# Substitutions in a nanobody against the toxin RelE

The target is the addiction module toxin RelE: MSYKIETIPVFDKQVKKLSKKHTSFKDDLTELALSLNEVPTQGIPLGNDCYKIRMAITSKGKGKSKGARLITHIYFSGEIIYMLYVFDKSEIENISPKKIKELLSYISR

The starting nanobody is: QVQLQESGGGLVQAGGSLRLSCAASGSIGPIYLMGWYRQAPGKQRELVAHSLRRSSPYYADSVKGRFTISRDNAKNTVYLQMNSLKPEDTAVYYCNAKTAPDLRDFQSYWGQGTQVTVSS

In silico complex, binder last:
């Protein structure tokens, strides 16, 4: 059983930014997305069926703790994983609950 | 578009070894995942192992410690070294490759399958 991946425009903008900055980023994200396709619930729960997942940025030569964070929302009944946001941990310390609610408003349901 | 050529199946006695190979051709973009599934008669197809380009491989619990997946990214070829084979490993083994032209649209390709038979 595999979940479909969906994105929102805010996420797509972040992917473009990070891909320009880090040569490995798009490949690293794609590998994590394939893992999520097989195992959708990963990372630390944030409430509202959202999760924060640590991801290495391979071209930085650092581990997952110094890499990126991916914010997902899982729509279990529809078997969809929404990729809401991704950020470099070195540039942003954390993401606020208010920001998460804002990101969720982009999902039309 | 992506064609998969499998080889290495056959008949072996319990405790023996086999090495499966699968070469992919025709891909325009990267093949992010290559792996092996198996299907025994009357059973559902199950994941055996998969290899990503950079991350650690995955193994099903039933084969962990006995099977080793490896990958040559330059040749788009995946290998499955199967050691300490048991009769319950008897199945048709299918190569699988996944591409990702878009994060929202993974494409999956399958080989024709190669029979592995383990006699007691």
């Amino acid at each position: 059983m595999s979940y479909k991946i969906e994105t929102i425009p805010v996420f797509d903008k972040q992917v473009k930014k990070l891909s320009k900055k880090h040569t490995s980023f798009k490949d690293d994200l794609t590998e994590l997305a394939l893992s999520l396709n097989e195992v959708p619930t990963q990372g630390i729960p944030l409430g509202n069926d959202c999760y924060k997942i640590r991801m290495a940025i391979t071209s930085k030569g650092k581990g997952k703790s110094k890499g990126a964070r991916l914010i997902t929302h899982i729509y279990f009944s529809g078997e969809i994983i929404y990729m809401l946001y991704v950020f470099d941990k070195s540039e942003i310390e954390n993401i606020s609950p208010k920001k998460i609610k804002e990101l969720l408003s982009y999902i039309s349901r | 578009q992506v064609q998969l050529q499998e080889s290495g199946g056959g008949l072996v006695q319990a405790g023996g070894s086999l090495r499966l190979s699968c070469a992919a051709s025709g891909s325009i973009g990267p093949i992010y995942l290559m792996g092996w599934y198996r299907q025994a008669p009357g059973k559902q197809r199950e994941l055996v192992a998969h290899s990503l380009r950079r991350s650690s491989p995955y193994y099903a619990d039933s084969v962990k410690g006995r099977f080793t997946i490896s990958r040559d990214n330059a040749k788009n070829t995946v290998y499955l070294q199967m050691n300490s084979l048991k009769p319950e490993d008897t199945a048709v083994y299918y190569c699988n490759a996944k591409t990702a032209p878009d994060l929202r649209d993974f494409q999956s390709y399958w080989g024709q399958g190669t029979q592995v038979t383990v006699s007691s």

The site centers on a target helix bearing acidic Asp27, Asp28, Glu31 and Glu38 and hydrophobic Leu29 and Leu34, beside a strand bearing Ile5 and Thr7. Numbering is sequential along each chain, not an antibody scheme. All structures and binding effects here are computed, not measured. Each step modifies the working design, meaning the best so far.

## Step 1

Binder Tyr32 hydrogen-bonds to target Asp27, Arg54 salt-bridges target Asp27 and Asp28, and Leu103 touches target Leu29. Hypothetically, would Y32N+R54G+L103N make binding worse or better?

Worse, by prediction, with no reliable pose. Trimming contacts from all three binding loops (CDRs) may cost too much.

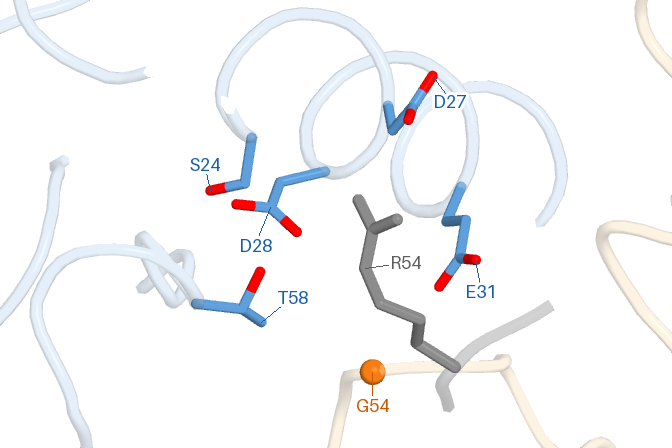
R54G, old side chain gray and new orange, with target Asp27, Asp28 and Glu31 in blue. In every panel, a dashed line is a polar contact in that particular model; the text goes by what most predictions agree on, which may be fewer bonds.

## Step 2

Binder Leu33 touches target Leu34, Arg53's backbone bonds to target Glu31, and Arg104 rests on target Thr7. Does L33G+R53E+R104G reduce predicted binding?

Yes, it does. The placement is uncertain, but glycines offer little packing, and glutamate may repel the acidic helix.

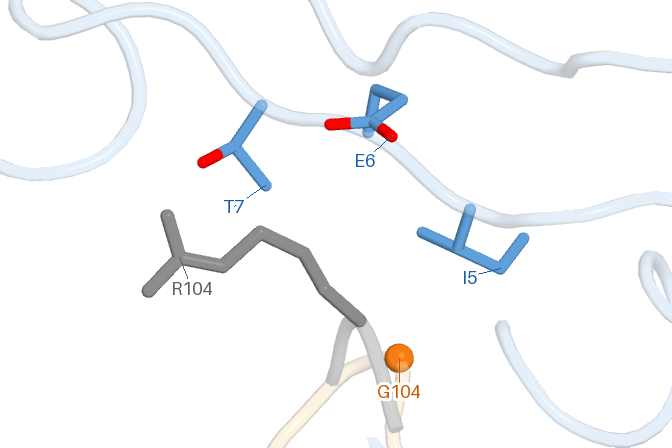
R104G near target Ile5, Glu6 and Thr7.

## Step 3

Binder Leu52 and Arg53 contact target Glu31, Arg104 meets target Thr7, and Thr99 has no steady partner. True or false: L52N+R53L+T99E+R104Q would favor binding?

False; it is predicted to disfavor binding. Without a dependable pose, the cause stays open.

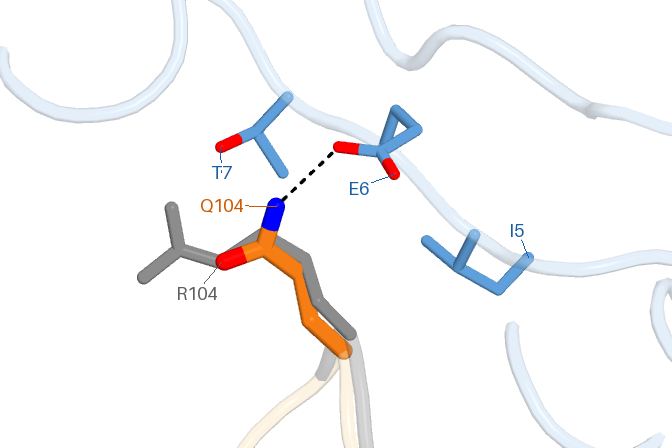
R104Q near target Ile5, Glu6 and Thr7.

## Step 4

Binder Leu52 lies against target Glu31, and Ala100 grazes target Thr30. How does L52Q+A100L change affinity?

It lowers predicted affinity sharply, and no clear pose emerges. Glutamine may pack less well, or the larger leucine may crowd the helix.

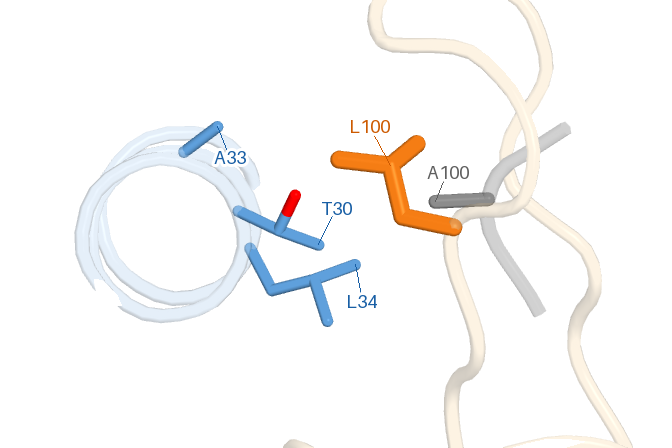
A100L near target Thr30, Ala33 and Leu34.

## Step 5

Binder Tyr32 and Arg54 engage target Asp27, while Leu52 touches target Glu31. Does Y32E+L52R+R54L reduce affinity?

Yes, modelled affinity decreases. The pose is unresolved, but adding an acid and removing salt bridges probably suits this acidic patch poorly.

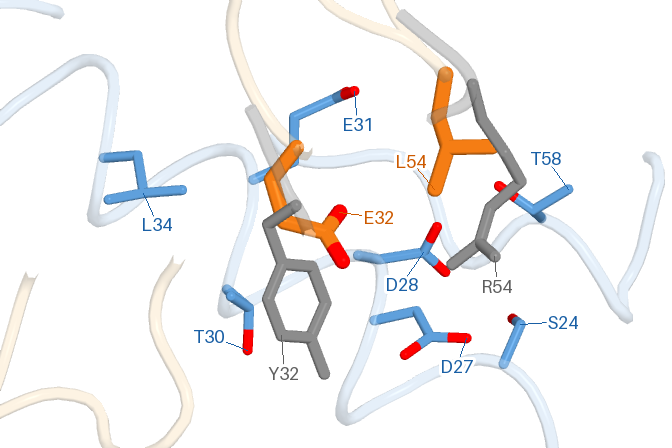
R54L and Y32E near target Asp27, Asp28 and Glu31.

## Step 6

In CDR3, Leu103 touches target Leu29 and Thr30, and Arg104 touches target Thr7. Does binding get worse or better with L103F+R104Q?

Most likely neither, by prediction, so the starting design stays. Phe103 additionally reaches target Ile5, Phe11 and Met83, and Gln104 bonds to target Ile5's backbone. More contacts do not guarantee a gain.

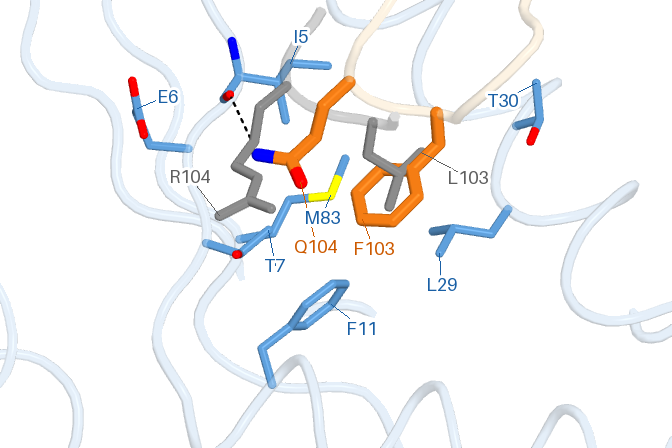
L103F and R104Q near target Ile5, Phe11 and Met83.

## Step 7

Binder Tyr32 bonds to target Asp27, Leu33 touches target Leu34, Lys98 salt-bridges target Glu38, and Ala100 grazes target Thr30. Would Y32F+L33R+K98R+A100P make binding worse or better?

Worse, as computed, with no trustworthy pose. Charge beside target Leu34, or proline reshaping CDR3, could be responsible.

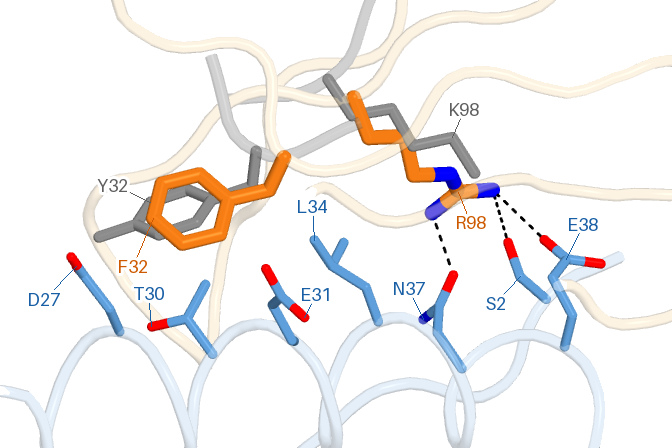
Y32F and K98R near target Asp27, Leu34 and Glu38.

## Step 8

In CDR3, Asp102 lacks a steady partner, Leu103 touches target Leu29 and Thr30, and Phe106 covers target Ile5, Ala33, Leu34 and Asn37. Does D102N+L103F+F106W reduce binding?

No, predicted binding increases greatly, and this becomes the working design. Phe103 nestles among target Ile5, Phe11, Leu29 and Met83, Trp106 covers target Ile5, Leu34 and Asn37, and Asn102 brushes target Thr30. Larger rings may fill this hydrophobic patch while losing a negative charge eases repulsion. L103F brought no net gain in step 6, so its companions probably matter.

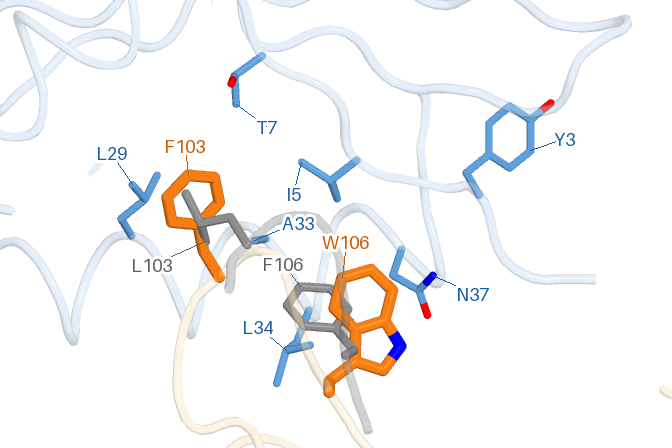
L103F and F106W near target Ile5, Leu29 and Leu34.

## Step 9

Binder Leu52 touches target Glu31, Arg54 pairs with target Asp27 and Asp28, Tyr58 meets target Val39, and Trp106 covers target Leu34. True or false: L52R+R54Y+Y58L+W106M would favor binding?

False; predicted binding is far weaker. Tyr54 loses the salt bridges, and Arg52 approaches the like charge of target Lys64, both plausible costs. Met106 keeps similar neighbors.

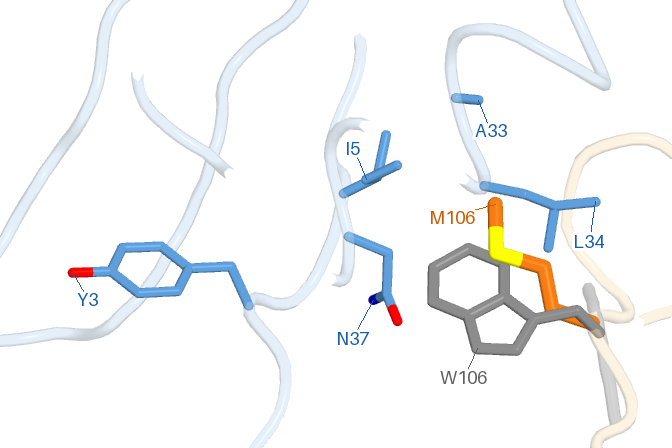
W106M near target Ile5, Leu34 and Asn37.

## Step 10

Tyr32 in CDR1 lies along the helix and hydrogen-bonds to target Asp27, which Arg53 in CDR2 salt-bridges. How does Y32H+R53I change affinity?

It raises predicted affinity, and both substitutions are kept. His32 touches only target Leu34, while Ile53 retains the backbone bond to target Glu31, which needs no particular side chain. With two polar links lost, the contacts do not explain the gain.

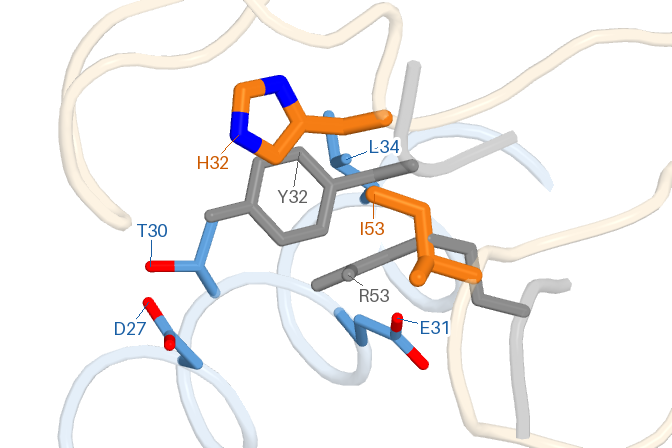
Y32H and R53I near target Asp27, Glu31 and Leu34.

## Step 11

Binder Leu52 touches target Glu31 and Leu34, and Arg104 bonds to target Thr7 and Asp12. Does L52R+R104T reduce affinity?

Yes, computed affinity falls steeply. Arg52 hydrogen-bonds to target Ser35 and Gln42, but Thr104 only skims target Ile5, and several contacts with target Glu38 vanish. These losses apparently outweigh the new bonds.

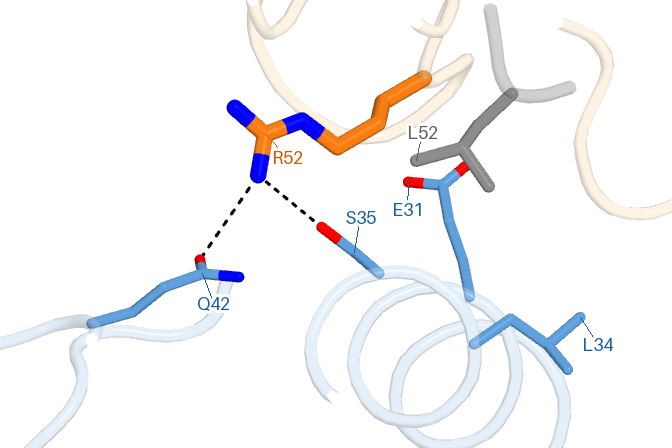
L52R near target Glu31, Ser35 and Gln42.

## Step 12

Binder Leu33 touches target Leu34 and Glu38, Asn102 brushes target Thr30, and Trp106 spans target Ile5, Leu34 and Asn37. Does binding get worse or better with L33K+N102H+W106V?

Much worse, by prediction. Lys33 salt-bridges target Glu38, but His102 has no steady contact and Val106 reaches only target Leu34. Lost hydrophobic packing is the likely cost.

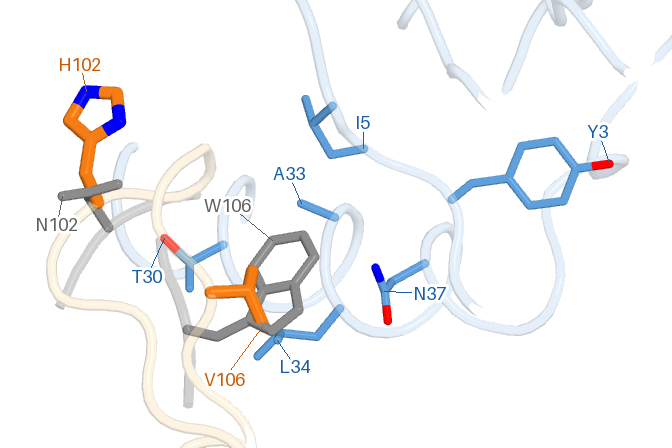
W106V and N102H near target Ile5, Thr30 and Leu34.

## Step 13

Binder Asn102 grazes target Thr30, while Phe103 and Trp106 cover the patch around target Ile5. Would N102D+F103L+W106F, reversing step 8, make binding worse or better?

Worse, as modelled. Phe106 still packs, but Leu103 touches only target Leu29, and Asp102 restores an acid. A poorer fit, the charge, or both may contribute.

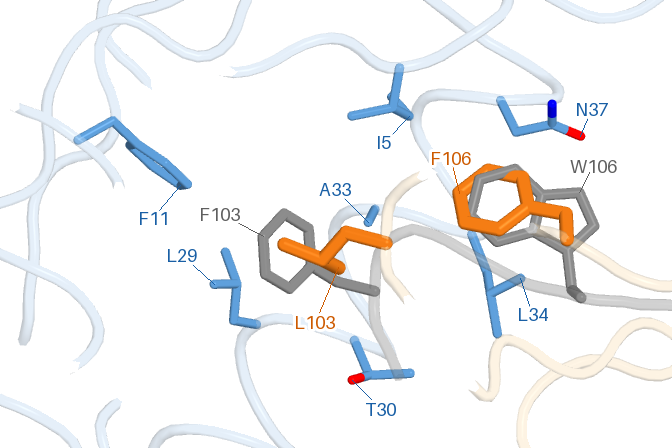
F103L and W106F near target Ile5, Phe11 and Leu29.

## Step 14

Binder Ile53 and Arg54 bond to target Glu31 through their backbones, and Arg54 salt-bridges target Asp27 and Asp28. Does I53E+R54H reduce predicted binding?

Yes, greatly. The binder shifts, both backbone bonds move to target Asp27, and the salt bridges disappear. Glu53 sits near that same acid, suggesting repulsion.

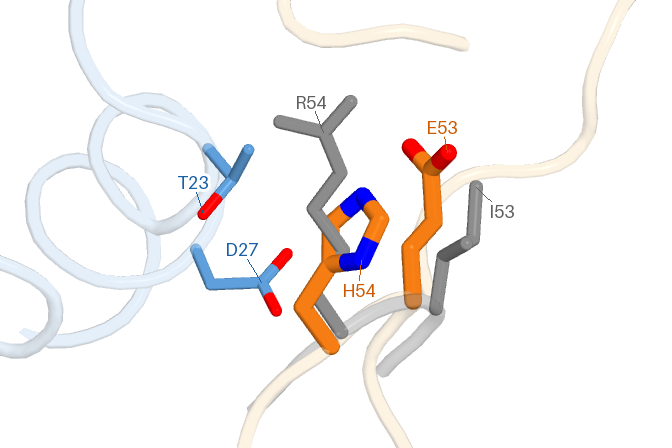
R54H and I53E near target Thr23 and Asp27, with the old binder laid onto the new pose.

## Step 15

Binder Leu33 touches target Leu34 and Glu38, and Arg54 pairs with target Asp27 and Asp28. True or false: L33P+R54Y would favor binding?

False; it is expected to disfavor binding strongly. Pro33 loses target Glu38, and Tyr54 lies against target Asp27 and Glu31, where packing probably cannot replace charge pairing.

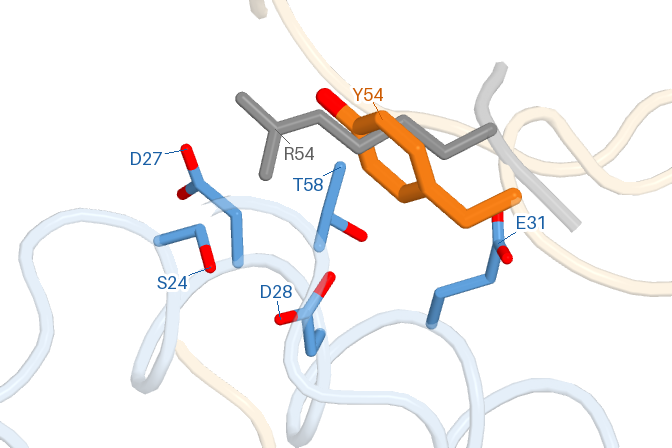
R54Y near target Asp27, Asp28 and Glu31.

## Step 16

Binder Ile53 and Ser55 hydrogen-bond to target Glu31, and Arg104 engages target Thr7 and Asp12. Does I53R+S55R+R104L reduce affinity?

Yes, predicted affinity decreases. Arg53 regains its salt bridge to target Asp27, Arg55 rests on target Glu31 and Leu32, and Leu104 touches target Ile5. Losing all polar bonds at binder position 104 may contribute.

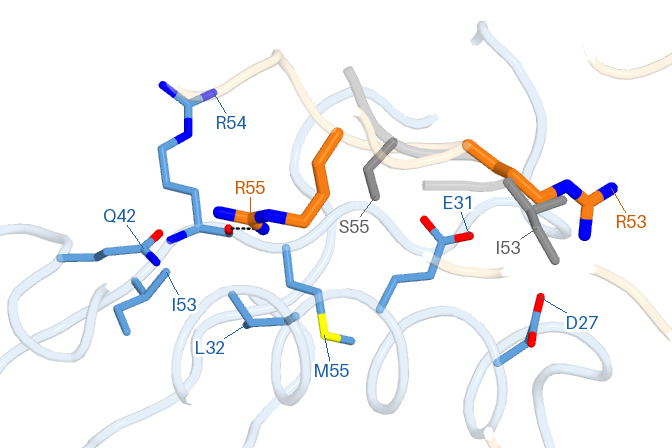
S55R and I53R near target Asp27, Glu31 and Leu32.

## Step 17

Binder Leu52 and Ser55 contact target Glu31, Pro101 has no steady partner, and Arg104 engages target Thr7 and Asp12. Does binding get worse or better with L52F+S55R+P101K+R104Q?

Better, by prediction, and all four join the working design. Phe52 lies against target Glu31 and Ser35, Arg55 reaches target Leu32, Gln104 bonds to target Ile5's backbone, and Lys101 stays free. Broader CDR2 packing may help, though S55R and R104Q also appeared in losing combinations, and no substitution is isolated.

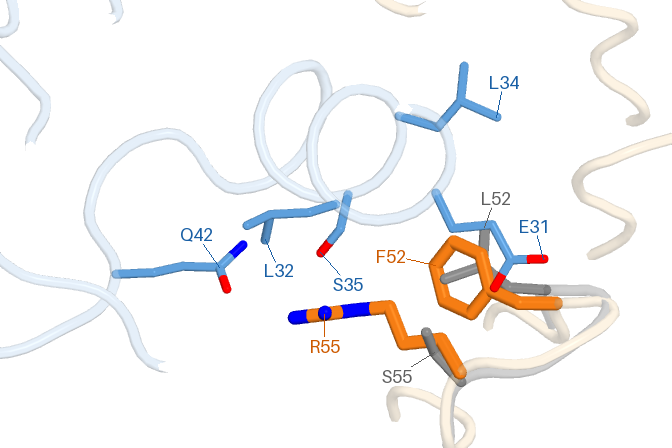
S55R and L52F near target Glu31, Leu32 and Ser35.

## Step 18

Binder Arg55 lies along target Glu31 and Leu32, and Asn102 skims target Thr30. How does R55E+N102R change affinity?

It lowers computed affinity sharply. Glu55 salt-bridges target Lys64 but leaves target Leu32, and Arg102 finds no steady partner. An acid beside target Glu31 is probably unfavorable.

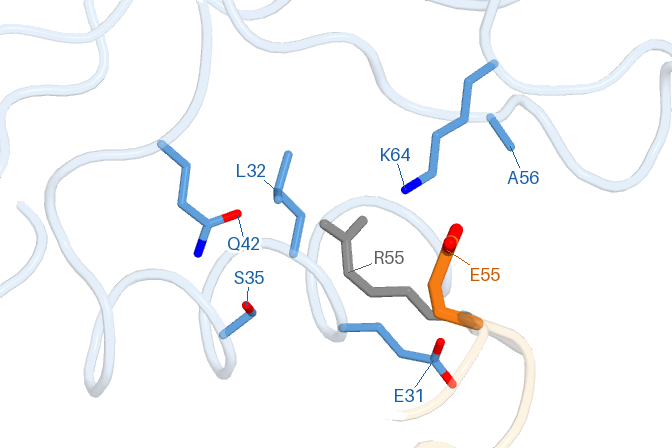
R55E near target Glu31, Leu32 and Lys64.

## Step 19

Binder Phe52 and Arg55 press against target Glu31, and Tyr58 touches target Val39. Does F52S+R55K+Y58V reduce binding?

Yes, predicted binding drops greatly. Ser52 and Lys55 hardly reach the helix, and Val58 loses contact. Charge is preserved, so lost packing is the likelier cause.

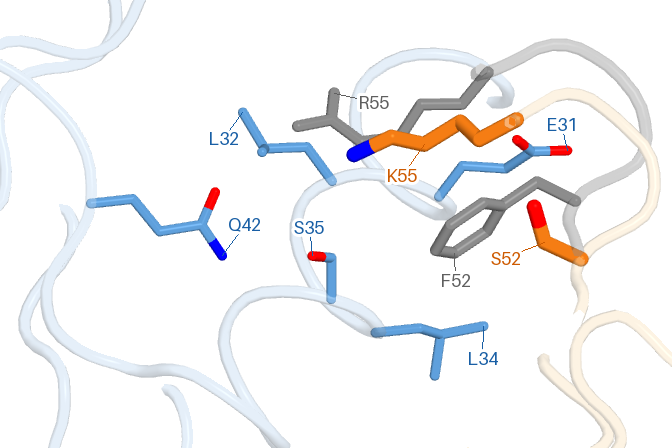
R55K and F52S near target Glu31, Leu32 and Ser35.

## What this target wants

The best design comes from step 17 and is predicted to bind far better than the start, with a confidently modelled interface. It carries Y32H+L52F+R53I+S55R+P101K+D102N+L103F+R104Q+F106W.

Its sequence is: QVQLQESGGGLVQAGGSLRLSCAASGSIGPIHLMGWYRQAPGKQRELVAHSFIRRSPYYADSVKGRFTISRDNAKNTVYLQMNSLKPEDTAVYYCNAKTAKNFQDWQSYWGQGTQVTVSS

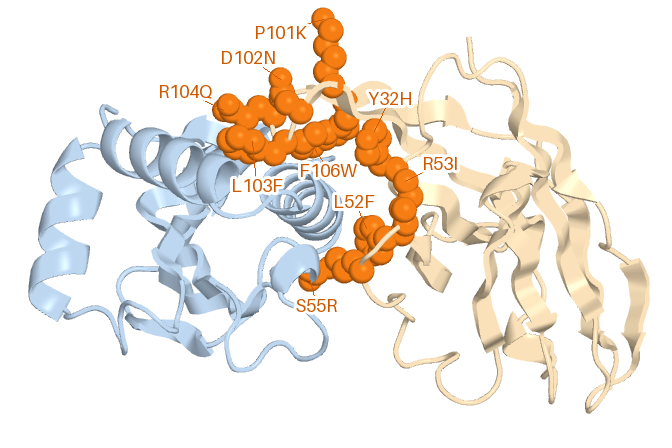
The final complex, target pale blue and binder pale orange, with side chains that differ from the start as orange spheres.

Substitutions always came in groups, so preferences at single positions are inferences. In CDR3, the predictions favor large aromatics, Phe103 and Trp106, over the hydrophobic patch between the target's strand and helix. Neutral Asn102 and a hydrogen-bonding residue at 104 accompany them.

In CDR2, they favor Arg54 facing target Asp27, backbone bonds from positions 53 to 55 to target Glu31, and broad packing from Phe52 and Arg55. Binder Leu33 stays against target Leu34, and Lys98 pairs with target Glu38.

The predictions disfavor combinations that replace binder Arg54 or Leu33, put acids at 53 or 55, make 52 polar or charged, or shrink the CDR3 aromatics. A new salt bridge does not reliably repay lost packing.